# Mutations in a minibinder designed against a HEAT repeat protein

The target is a HEAT repeat domain-containing protein from Eubacteriales.

Target sequence: MTDRRYSMSKTDKIEKLVKRAKSEKIIAFVNDKDPEVRKAAIAALGKLSDDKAVNTLIELLRNSDPDTRIDAVKALGDMALRERKEPQSKTHLQYLRNTEKDEKVLEAISDTLTIISNISRSGNA

Starting binder sequence: STPAEERAEIEHLKTFYIFEIDAFQAVLNQWKAAGVDTPEQRELFAKLEELKQKLEGGRIEPARFRELHAIYKALQAAFYAIVAEVEAQ

The two are predicted to dock like this:
Amino acid sequence: MTDRRYSMSKTDKIEKLVKRAKSEKIIAFVNDKDPEVRKAAIAALGKLSDDKAVNTLIELLRNSDPDTRIDAVKALGDMALRERKEPQSKTHLQYLRNTEKDEKVLEAISDTLTIISNISRSGNA
Amino acid sequence: STPAEERAEIEHLKTFYIFEIDAFQAVLNQWKAAGVDTPEQRELFAKLEELKQKLEGGRIEPARFRELHAIYKALQAAFYAIVAEVEAQ
């Protein structure tokens, strides 16, 4: 067994912060040097329901890094499915689609909008 | 929160609300181009523009920002009510 005395991993810290709904502390990890920490932080924001979390995800849709934009798109989809924030996510994803040029980001937007549309067709209000 | 934290939050939300208003106005313009254009939509567009101009001004005092925040929330609610109406056709 490897000795882990130094500290809890950043991804473990993020998971504990999700359980406590500590959006502002999770946001601090969104710009971490480690791409896996950034990805975990963005996914974690998608598990929350407060305005700080959703606003941060919407802002990340304009990030210069296409992988960050993809992560934010997917997190907004997750939030829409769980927390019933579909109109806000849908509006911003449709807006981004009109100007986005990265093919993988566009694919993520299309997939996510399809998922959100299925909620509307199921009759859930 | 400290006065510095409050100032940072106001600047952050100001920038974010301007971005959201741009997105709302883009949707309203898309509907107008597709032939969906009502007096209610035109009034909302104008109110969004007026709010955006007030937000784009210089430094906004906390009491003034609380007033603009309340207006933003009302316009946001009005926008999403129209979204629901148009999509239910």
């Amino acid at each position: 067994m490897t000795d882990r005395r130094y500290s809890m991993s950043k991804t473990d810290k993020i998971e504990k912060l999700v359980k406590r709904a500590k959006s502002e502390k999770i946001i601090a990890f969104v710009n971490d040097k480690d791409p896996e920490v950034r990805k975990a932080a963005i996914a974690a924001l998608g598990k929350l329901s407060d305005d700080k979390a959703v606003n941060t995800l919407i802002e990340l849709l304009r990030n210069s890094d296409p992988d960050t934009r993809i992560d934010a798109v997917k997190a907004l989809g997750d939030m829409a499915l769980r927390e019933r924030k579909e109109p806000q996510s849908k509006t911003h994803l449709q807006y981004l689609r009109n100007t986005e040029k990265d093919e993988k980001v566009l694919e993520a937007i299309s997939d996510t909008l399809t998922i959100i549309s299925n909620i509307s067709r199921s009759g859930n209000a | 929160s400290t006065p510095a934290e409050e100032r940072a939050e106001i600047e952050h939300l100001k920038t974010f609300y301007i971005f959201e208003i741009d997105a709302f106005q883009a949707v309203l313009n898309q509907w107008k181009a597709a032939g969906v254009d009502t007096p209610e939509q035109r009034e909302l567009f104008a109110k969004l523009e007026e709010l955006k101009q007030k937000l784009e001004g210089g430094r906004i005092e906390p009491a003034r920002f609380r007033e603009l925040h309340a207006i933003y929330k009302a316009l946001q609610a009005a926008f999403y009510a129209i979204v629901a109406e148009v999509e239910a056709q």

All structures and mutational effects described here are computed predictions, not measurements.

## 1. p.Phe16Ser and p.Lys73Val

One would expect the variant carrying p.Phe16Ser and p.Lys73Val to bind far more weakly than the starting design, which is the initial parent sequence. Phe16, in binder helix 1, lies against target Asn55, Ile58 and Glu59, whereas Lys73, in helix 3, only grazes target Asp51. The variant cannot be placed reliably on the target, plausibly because serine is too small to cover the ring's site.

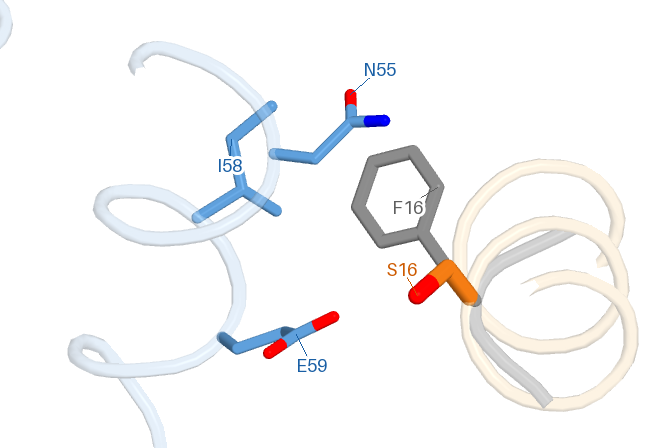
p.Phe16Ser is overlaid on the parent complex near target Asn55, Ile58 and Glu59, with the old side chain gray, the new one orange and target residues blue. Dashes in these pictures mark polar contacts in a single prediction; the discussion ignores those that don't recur across predictions.

## 2. p.Phe16Thr and p.Phe19Ser

When p.Phe16Thr and p.Phe19Ser are introduced, predicted binding declines sharply. Phe19 sits one helical turn from Phe16 and rests on target Ile58, Arg62 and Tyr95. Replacing both rings with small polar groups removes much nonpolar surface, which may explain why no dependable complex emerges, but their contributions cannot be separated.

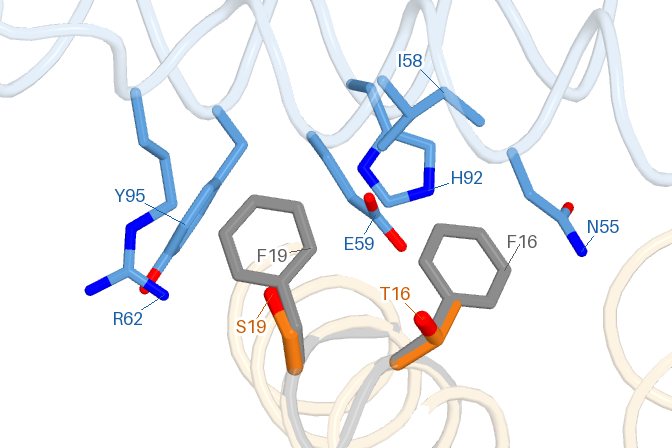
p.Phe16Thr and p.Phe19Ser are overlaid on the parent complex near target Asn55, Ile58, Glu59, Arg62 and Tyr95.

## 3. p.Glu20Gln and p.Gln30Arg

For predicted binding, p.Glu20Gln with p.Gln30Arg is very harmful. In the parent sequence, Glu20 lies against target His92 and hydrogen-bonds to it, while Gln30 just reaches target Asn98. The variant's binding mode is uncertain. Glutamine keeps glutamate's shape without its charge, so the charge may matter, although the added arginine could also be responsible.

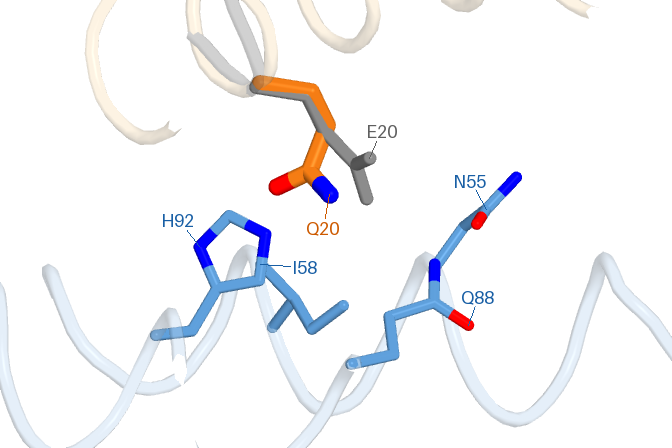
p.Glu20Gln is overlaid on the parent complex near target Asn55, Ile58, Gln88 and His92.

## 4. p.Glu20Pro and p.Glu87Met

Consider next p.Glu20Pro and p.Glu87Met, which together hurt predicted binding severely and leave the interface undefined. Proline lacks the carboxylate that Glu20 offers target His92, and it tends to distort helices. Methionine cannot maintain the salt bridge between Glu87, in binder helix 3, and target Lys90. Either loss could contribute.

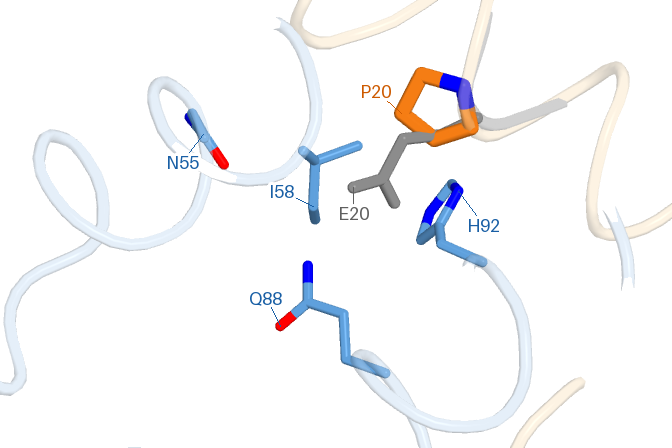
p.Glu20Pro is overlaid on the parent complex near target Asn55, Ile58, Gln88 and His92.

## 5. p.Glu9Phe and p.Phe19Met

Given p.Glu9Phe and p.Phe19Met, the model expects greatly diminished binding and finds no convincing arrangement of the two proteins. Glu9 has no consistent target partner in the parent sequence, and methionine retains some of the nonpolar character that Phe19 presents to target Ile58, Arg62 and Tyr95. These contacts do not readily explain so large a decline.

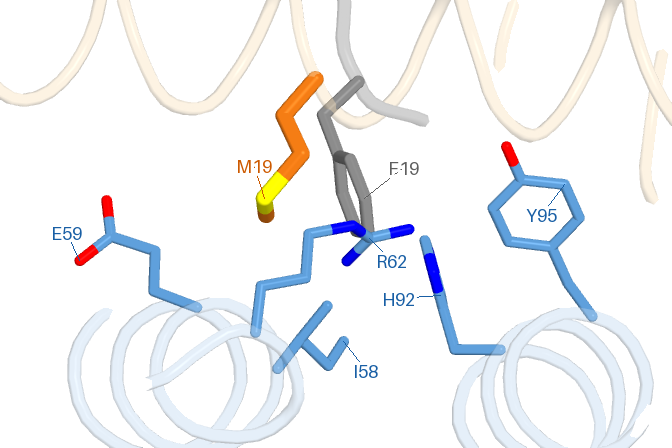
p.Phe19Met is shown with target Ile58, Glu59, Arg62, His92 and Tyr95.

## 6. p.His12Lys and p.Phe16Thr

Put simply, p.His12Lys and p.Phe16Thr are predicted to make the binder hold the target less tightly. His12 rests on target Glu59 and hydrogen-bonds to it, and Phe16 covers the same residue. Lysine could in principle pair with that glutamate, but the variant has no well-defined bound position. The loss of the Phe16 ring is again a possible cause.

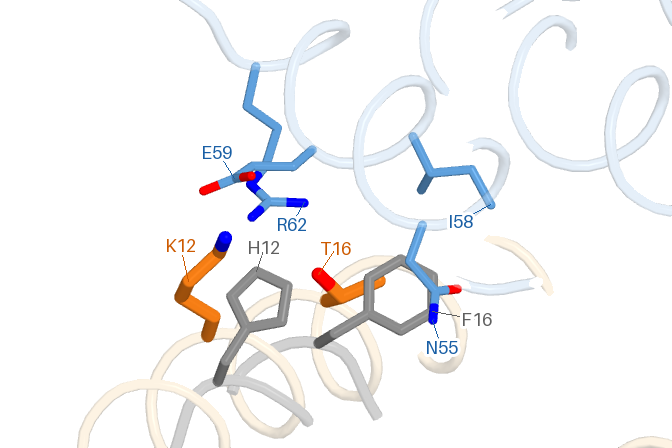
p.His12Lys and p.Phe16Thr are shown with target Asn55, Ile58, Glu59 and Arg62.

## 7. p.Phe19Asp and p.Ala34Gly

One would expect the variant with p.Phe19Asp and p.Ala34Gly to bind far more tightly than the parent sequence. Position 34 makes no regular target contact before or after. Asp19 gives up the ring's packing on target Ile58, Arg62 and Tyr95, retaining only slight contact with Arg62.

The new interactions arise elsewhere. Binder Glu20 forms a salt bridge with target Arg62 and keeps its hydrogen bond to His92, though it no longer packs there. In helix 3, Gln76 gains a hydrogen bond to target Gln88, and Tyr80 extends onto target Thr91.

One interpretation is that an acidic side chain makes the binder more complementary to Arg62. Removing the ring does not guarantee a gain, as the Ser19 and Met19 variants show, and Gly34 may also contribute. Both mutations enter the parent sequence.

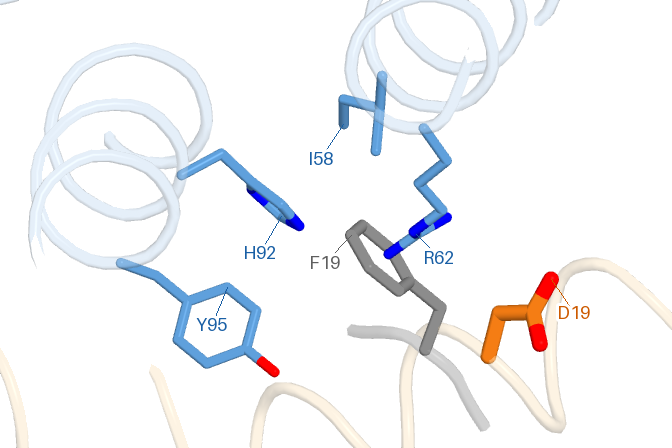
p.Phe19Asp is shown with target Ile58, Arg62, His92 and Tyr95.

## 8. p.Phe16Ser and p.Val27Tyr

When p.Phe16Ser and p.Val27Tyr are introduced into this new parent sequence, modelled binding falls steeply and the docking becomes unreliable. Phe16 still covers target Asn55, Ile58 and Glu59 in the parent, while Val27 only brushes target Tyr95. Whatever surface the larger tyrosine might offer, it does not appear to compensate for serine at position 16.

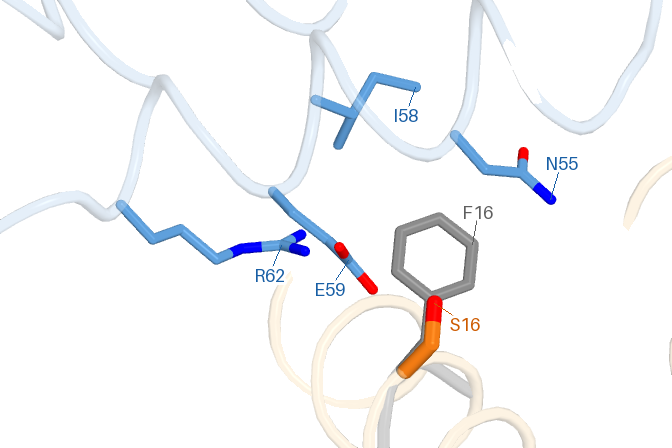
p.Phe16Ser is overlaid on the parent complex near target Asn55, Ile58, Glu59 and Arg62.

## 9. p.Phe16Ser and p.Phe24Met

For predicted binding, p.Phe16Ser with p.Phe24Met is strongly detrimental, and no credible complex forms. Phe24 has only marginal contact with target His92, although it could also support the binder's fold. Position 16 now fares poorly as serine or threonine alongside several different second mutations, suggesting that its packing around target Ile58 requires a large hydrophobic side chain.

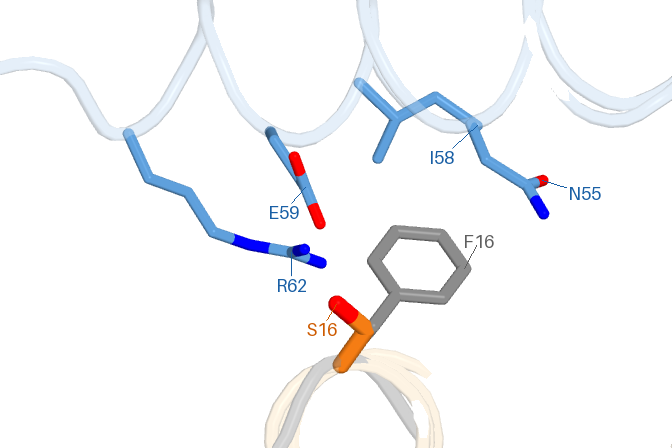
p.Phe16Ser is overlaid on the parent complex near target Asn55, Ile58, Glu59 and Arg62.

## 10. p.Ala23Lys and p.Phe79Ile

Turning to p.Ala23Lys and p.Phe79Ile, the pair greatly weakens predicted binding. In the parent sequence, Ala23 meets target Tyr95 and Phe79 meets target Thr91. The variant's placement is unresolved. Lysine may bring an unwelcome positive charge near target Arg62, or branched isoleucine may fail to reproduce the ring's contact with Thr91.

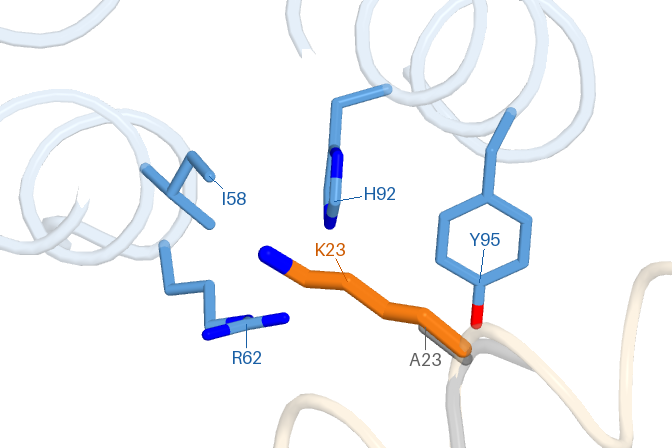
p.Ala23Lys is overlaid on the parent complex near target Ile58, Arg62, His92 and Tyr95.

## 11. p.Glu9Gln and p.Glu20Lys

Given p.Glu9Gln and p.Glu20Lys, the model anticipates much poorer binding, with no trustworthy interface. Glu9 lies at the limit of contact with target Lys52, whereas Glu20 pairs with target Arg62 and hydrogen-bonds to His92. The charge reversal at position 20 is the likelier cause, since lysine would repel the arginine that glutamate attracts.

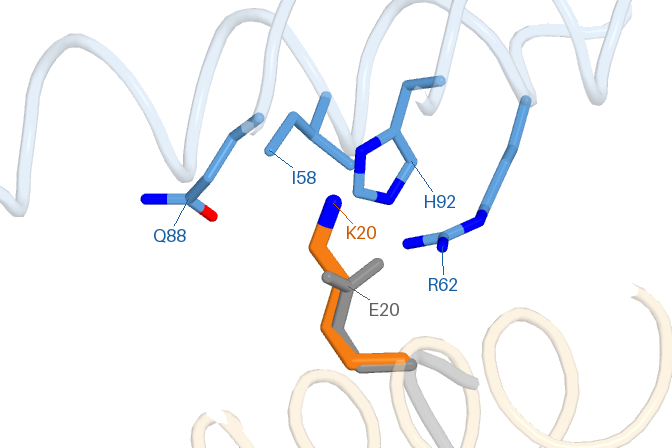
p.Glu20Lys is overlaid on the parent complex near target Ile58, Arg62, Gln88 and His92.

## 12. p.Val83Leu and p.Glu87Asp

In short, p.Val83Leu and p.Glu87Asp are predicted to loosen the binder's grip considerably. Val83 skims target Thr91, and Glu87 forms a salt bridge with target Lys90. Aspartate may be too short to reach the lysine, or leucine may crowd the interface. The variant's orientation is too uncertain to distinguish these possibilities.

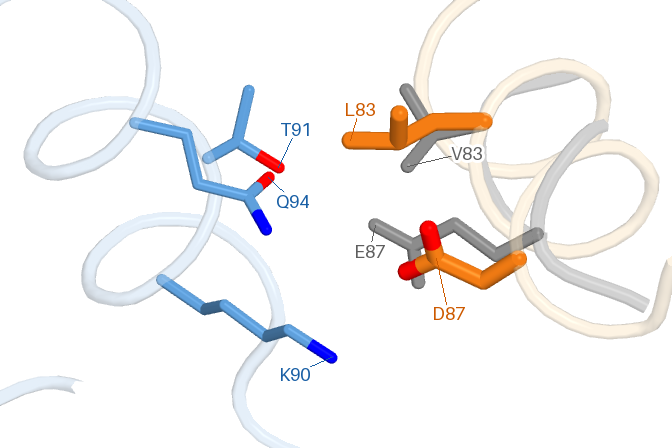
p.Val83Leu and p.Glu87Asp are overlaid on the parent complex near target Lys90, Thr91 and Gln94.

## 13. p.Lys73Thr and p.Phe79Leu

One would expect the variant with p.Lys73Thr and p.Phe79Leu to bind much more weakly, and it settles into no clear binding mode. In the current parent sequence, Lys73 forms a salt bridge with target Asp51, which threonine cannot replace. Leucine, like isoleucine earlier, lacks the flat face that Phe79 offers target Thr91. Both losses may matter.

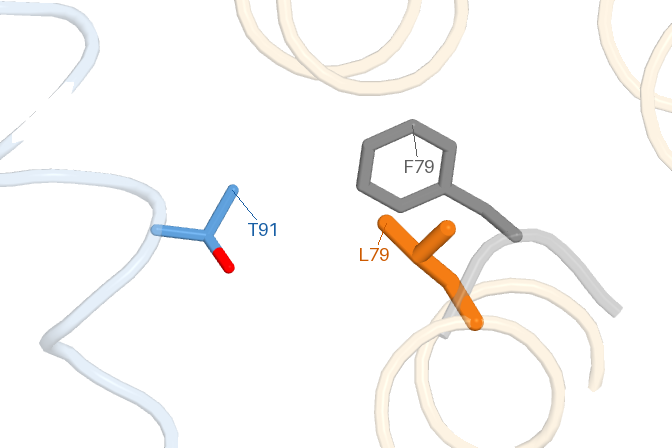
p.Phe79Leu is shown with target Thr91.

## 14. p.Ala4Glu and p.Glu11Asp

When p.Ala4Glu and p.Glu11Asp are introduced, predicted binding holds roughly steady. Neither helix 1 position engages the target consistently, before or after mutation, which probably explains the tolerance. Binder His12 ceases to pack against target Glu59, with little apparent cost. The parent sequence is retained.

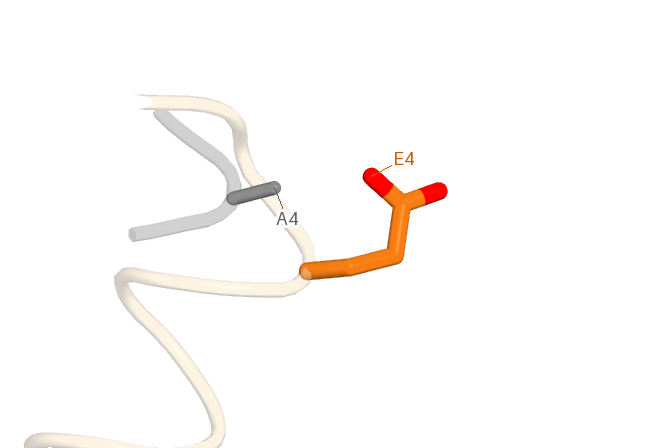
p.Ala4Glu is shown with no target residue close enough to be drawn.

## 15. p.Glu11Asp and p.Ala23Phe

For predicted binding, p.Glu11Asp with p.Ala23Phe is highly beneficial. Position 11 still has no stable target contact. Where Ala23 reaches only target Tyr95, Phe23 spreads across Thr91, His92 and Tyr95, and binder Gln30 now also rests on Tyr95.

Because p.Glu11Asp was part of the preceding, near-neutral variant, the phenylalanine is the probable source of the gain. Its ring appears to fill space that alanine leaves open beside the target's aromatic side chains, without the charge that Lys23 would bring. Both mutations are carried into the parent sequence.

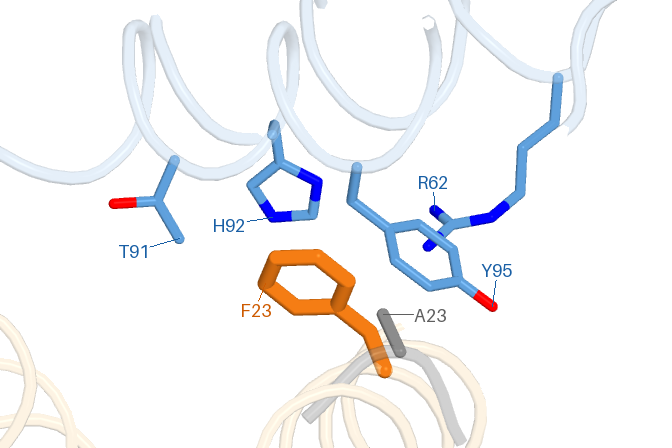
p.Ala23Phe is shown with target Arg62, Thr91, His92 and Tyr95.

## 16. p.Glu20Ile and p.Tyr80Trp

Consider p.Glu20Ile and p.Tyr80Trp, which badly impair predicted binding and leave the complex ill-defined. Isoleucine can make neither Glu20's salt bridge to target Arg62 nor its hydrogen bond to His92. Tyr80 fits against target Pro87, Gln88 and Thr91, where tryptophan might be too bulky, although that mutation is not tested alone.

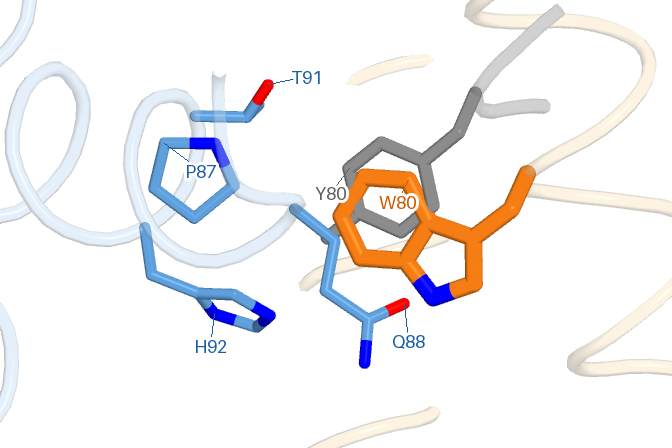
p.Tyr80Trp is shown with target Pro87, Gln88, Thr91 and His92.

## 17. p.Glu20Lys and p.Glu87Gly

Given p.Glu20Lys and p.Glu87Gly, the model expects markedly reduced binding and cannot position the binder with assurance. Glu87 now only grazes target Lys90 and Gln94, so its replacement removes little direct contact, though glycine may weaken the helix. Lys20 again puts a positive charge beside target Arg62, the more plausible explanation.

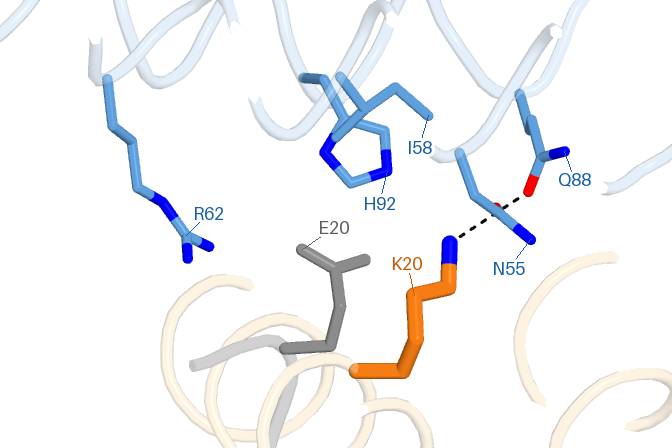
p.Glu20Lys is shown with target Asn55, Ile58, Arg62, Gln88 and His92.

## The final design and what the target favors

The best design is variant 15, which differs from the start by p.Glu11Asp, p.Phe19Asp, p.Ala23Phe and p.Ala34Gly. It is predicted to bind far better than the starting design, and its interface is modelled with confidence.

Final binder sequence: STPAEERAEIDHLKTFYIDEIDFFQAVLNQWKAGGVDTPEQRELFAKLEELKQKLEGGRIEPARFRELHAIYKALQAAFYAIVAEVEAQ

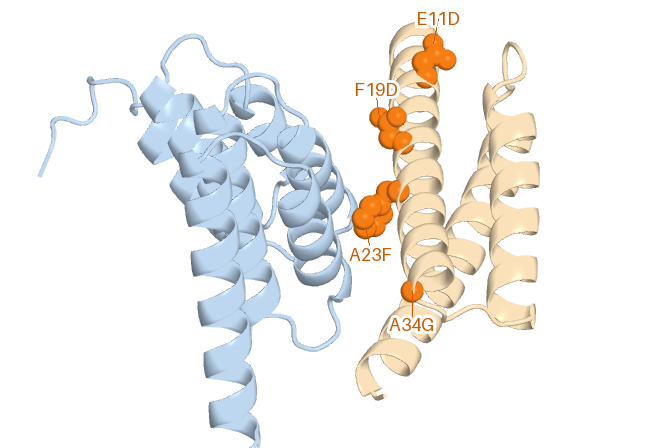
The final complex is shown with the target pale blue, the binder pale orange and side chains that differ from the start as orange spheres.

The predictions favor a binder whose helix 1 places acidic residues between two aromatic anchors. Phe16 covers target Asn55, Ile58 and Glu59, and Phe23 covers target Thr91, His92 and Tyr95. Between them, Glu20 engages target Arg62 and His92, with Asp19 alongside. At one end of this stretch, binder Ala26, Val27 and Gln30 gather around target Tyr95. At the other, binder His12 hydrogen-bonds to target Glu59 and Glu9 pairs with target Lys52.

On helix 3, the predictions favor keeping the rings of Phe79 and Tyr80, the first against target Thr91 and the second against Pro87, Gln88 and Thr91. Binder Lys73 supplies a positive charge for target Asp51, and Gln76 a hydrogen bond for target Gln88.

Because every variant combines two mutations, the role of each position remains an inference. The predictions argue most consistently against small polar residues at binder position 16 and against losing the carboxylate at position 20. More tentatively, they disfavor lysine at 23, aliphatic residues at 79, tryptophan at 80 and replacing the glutamate at 87.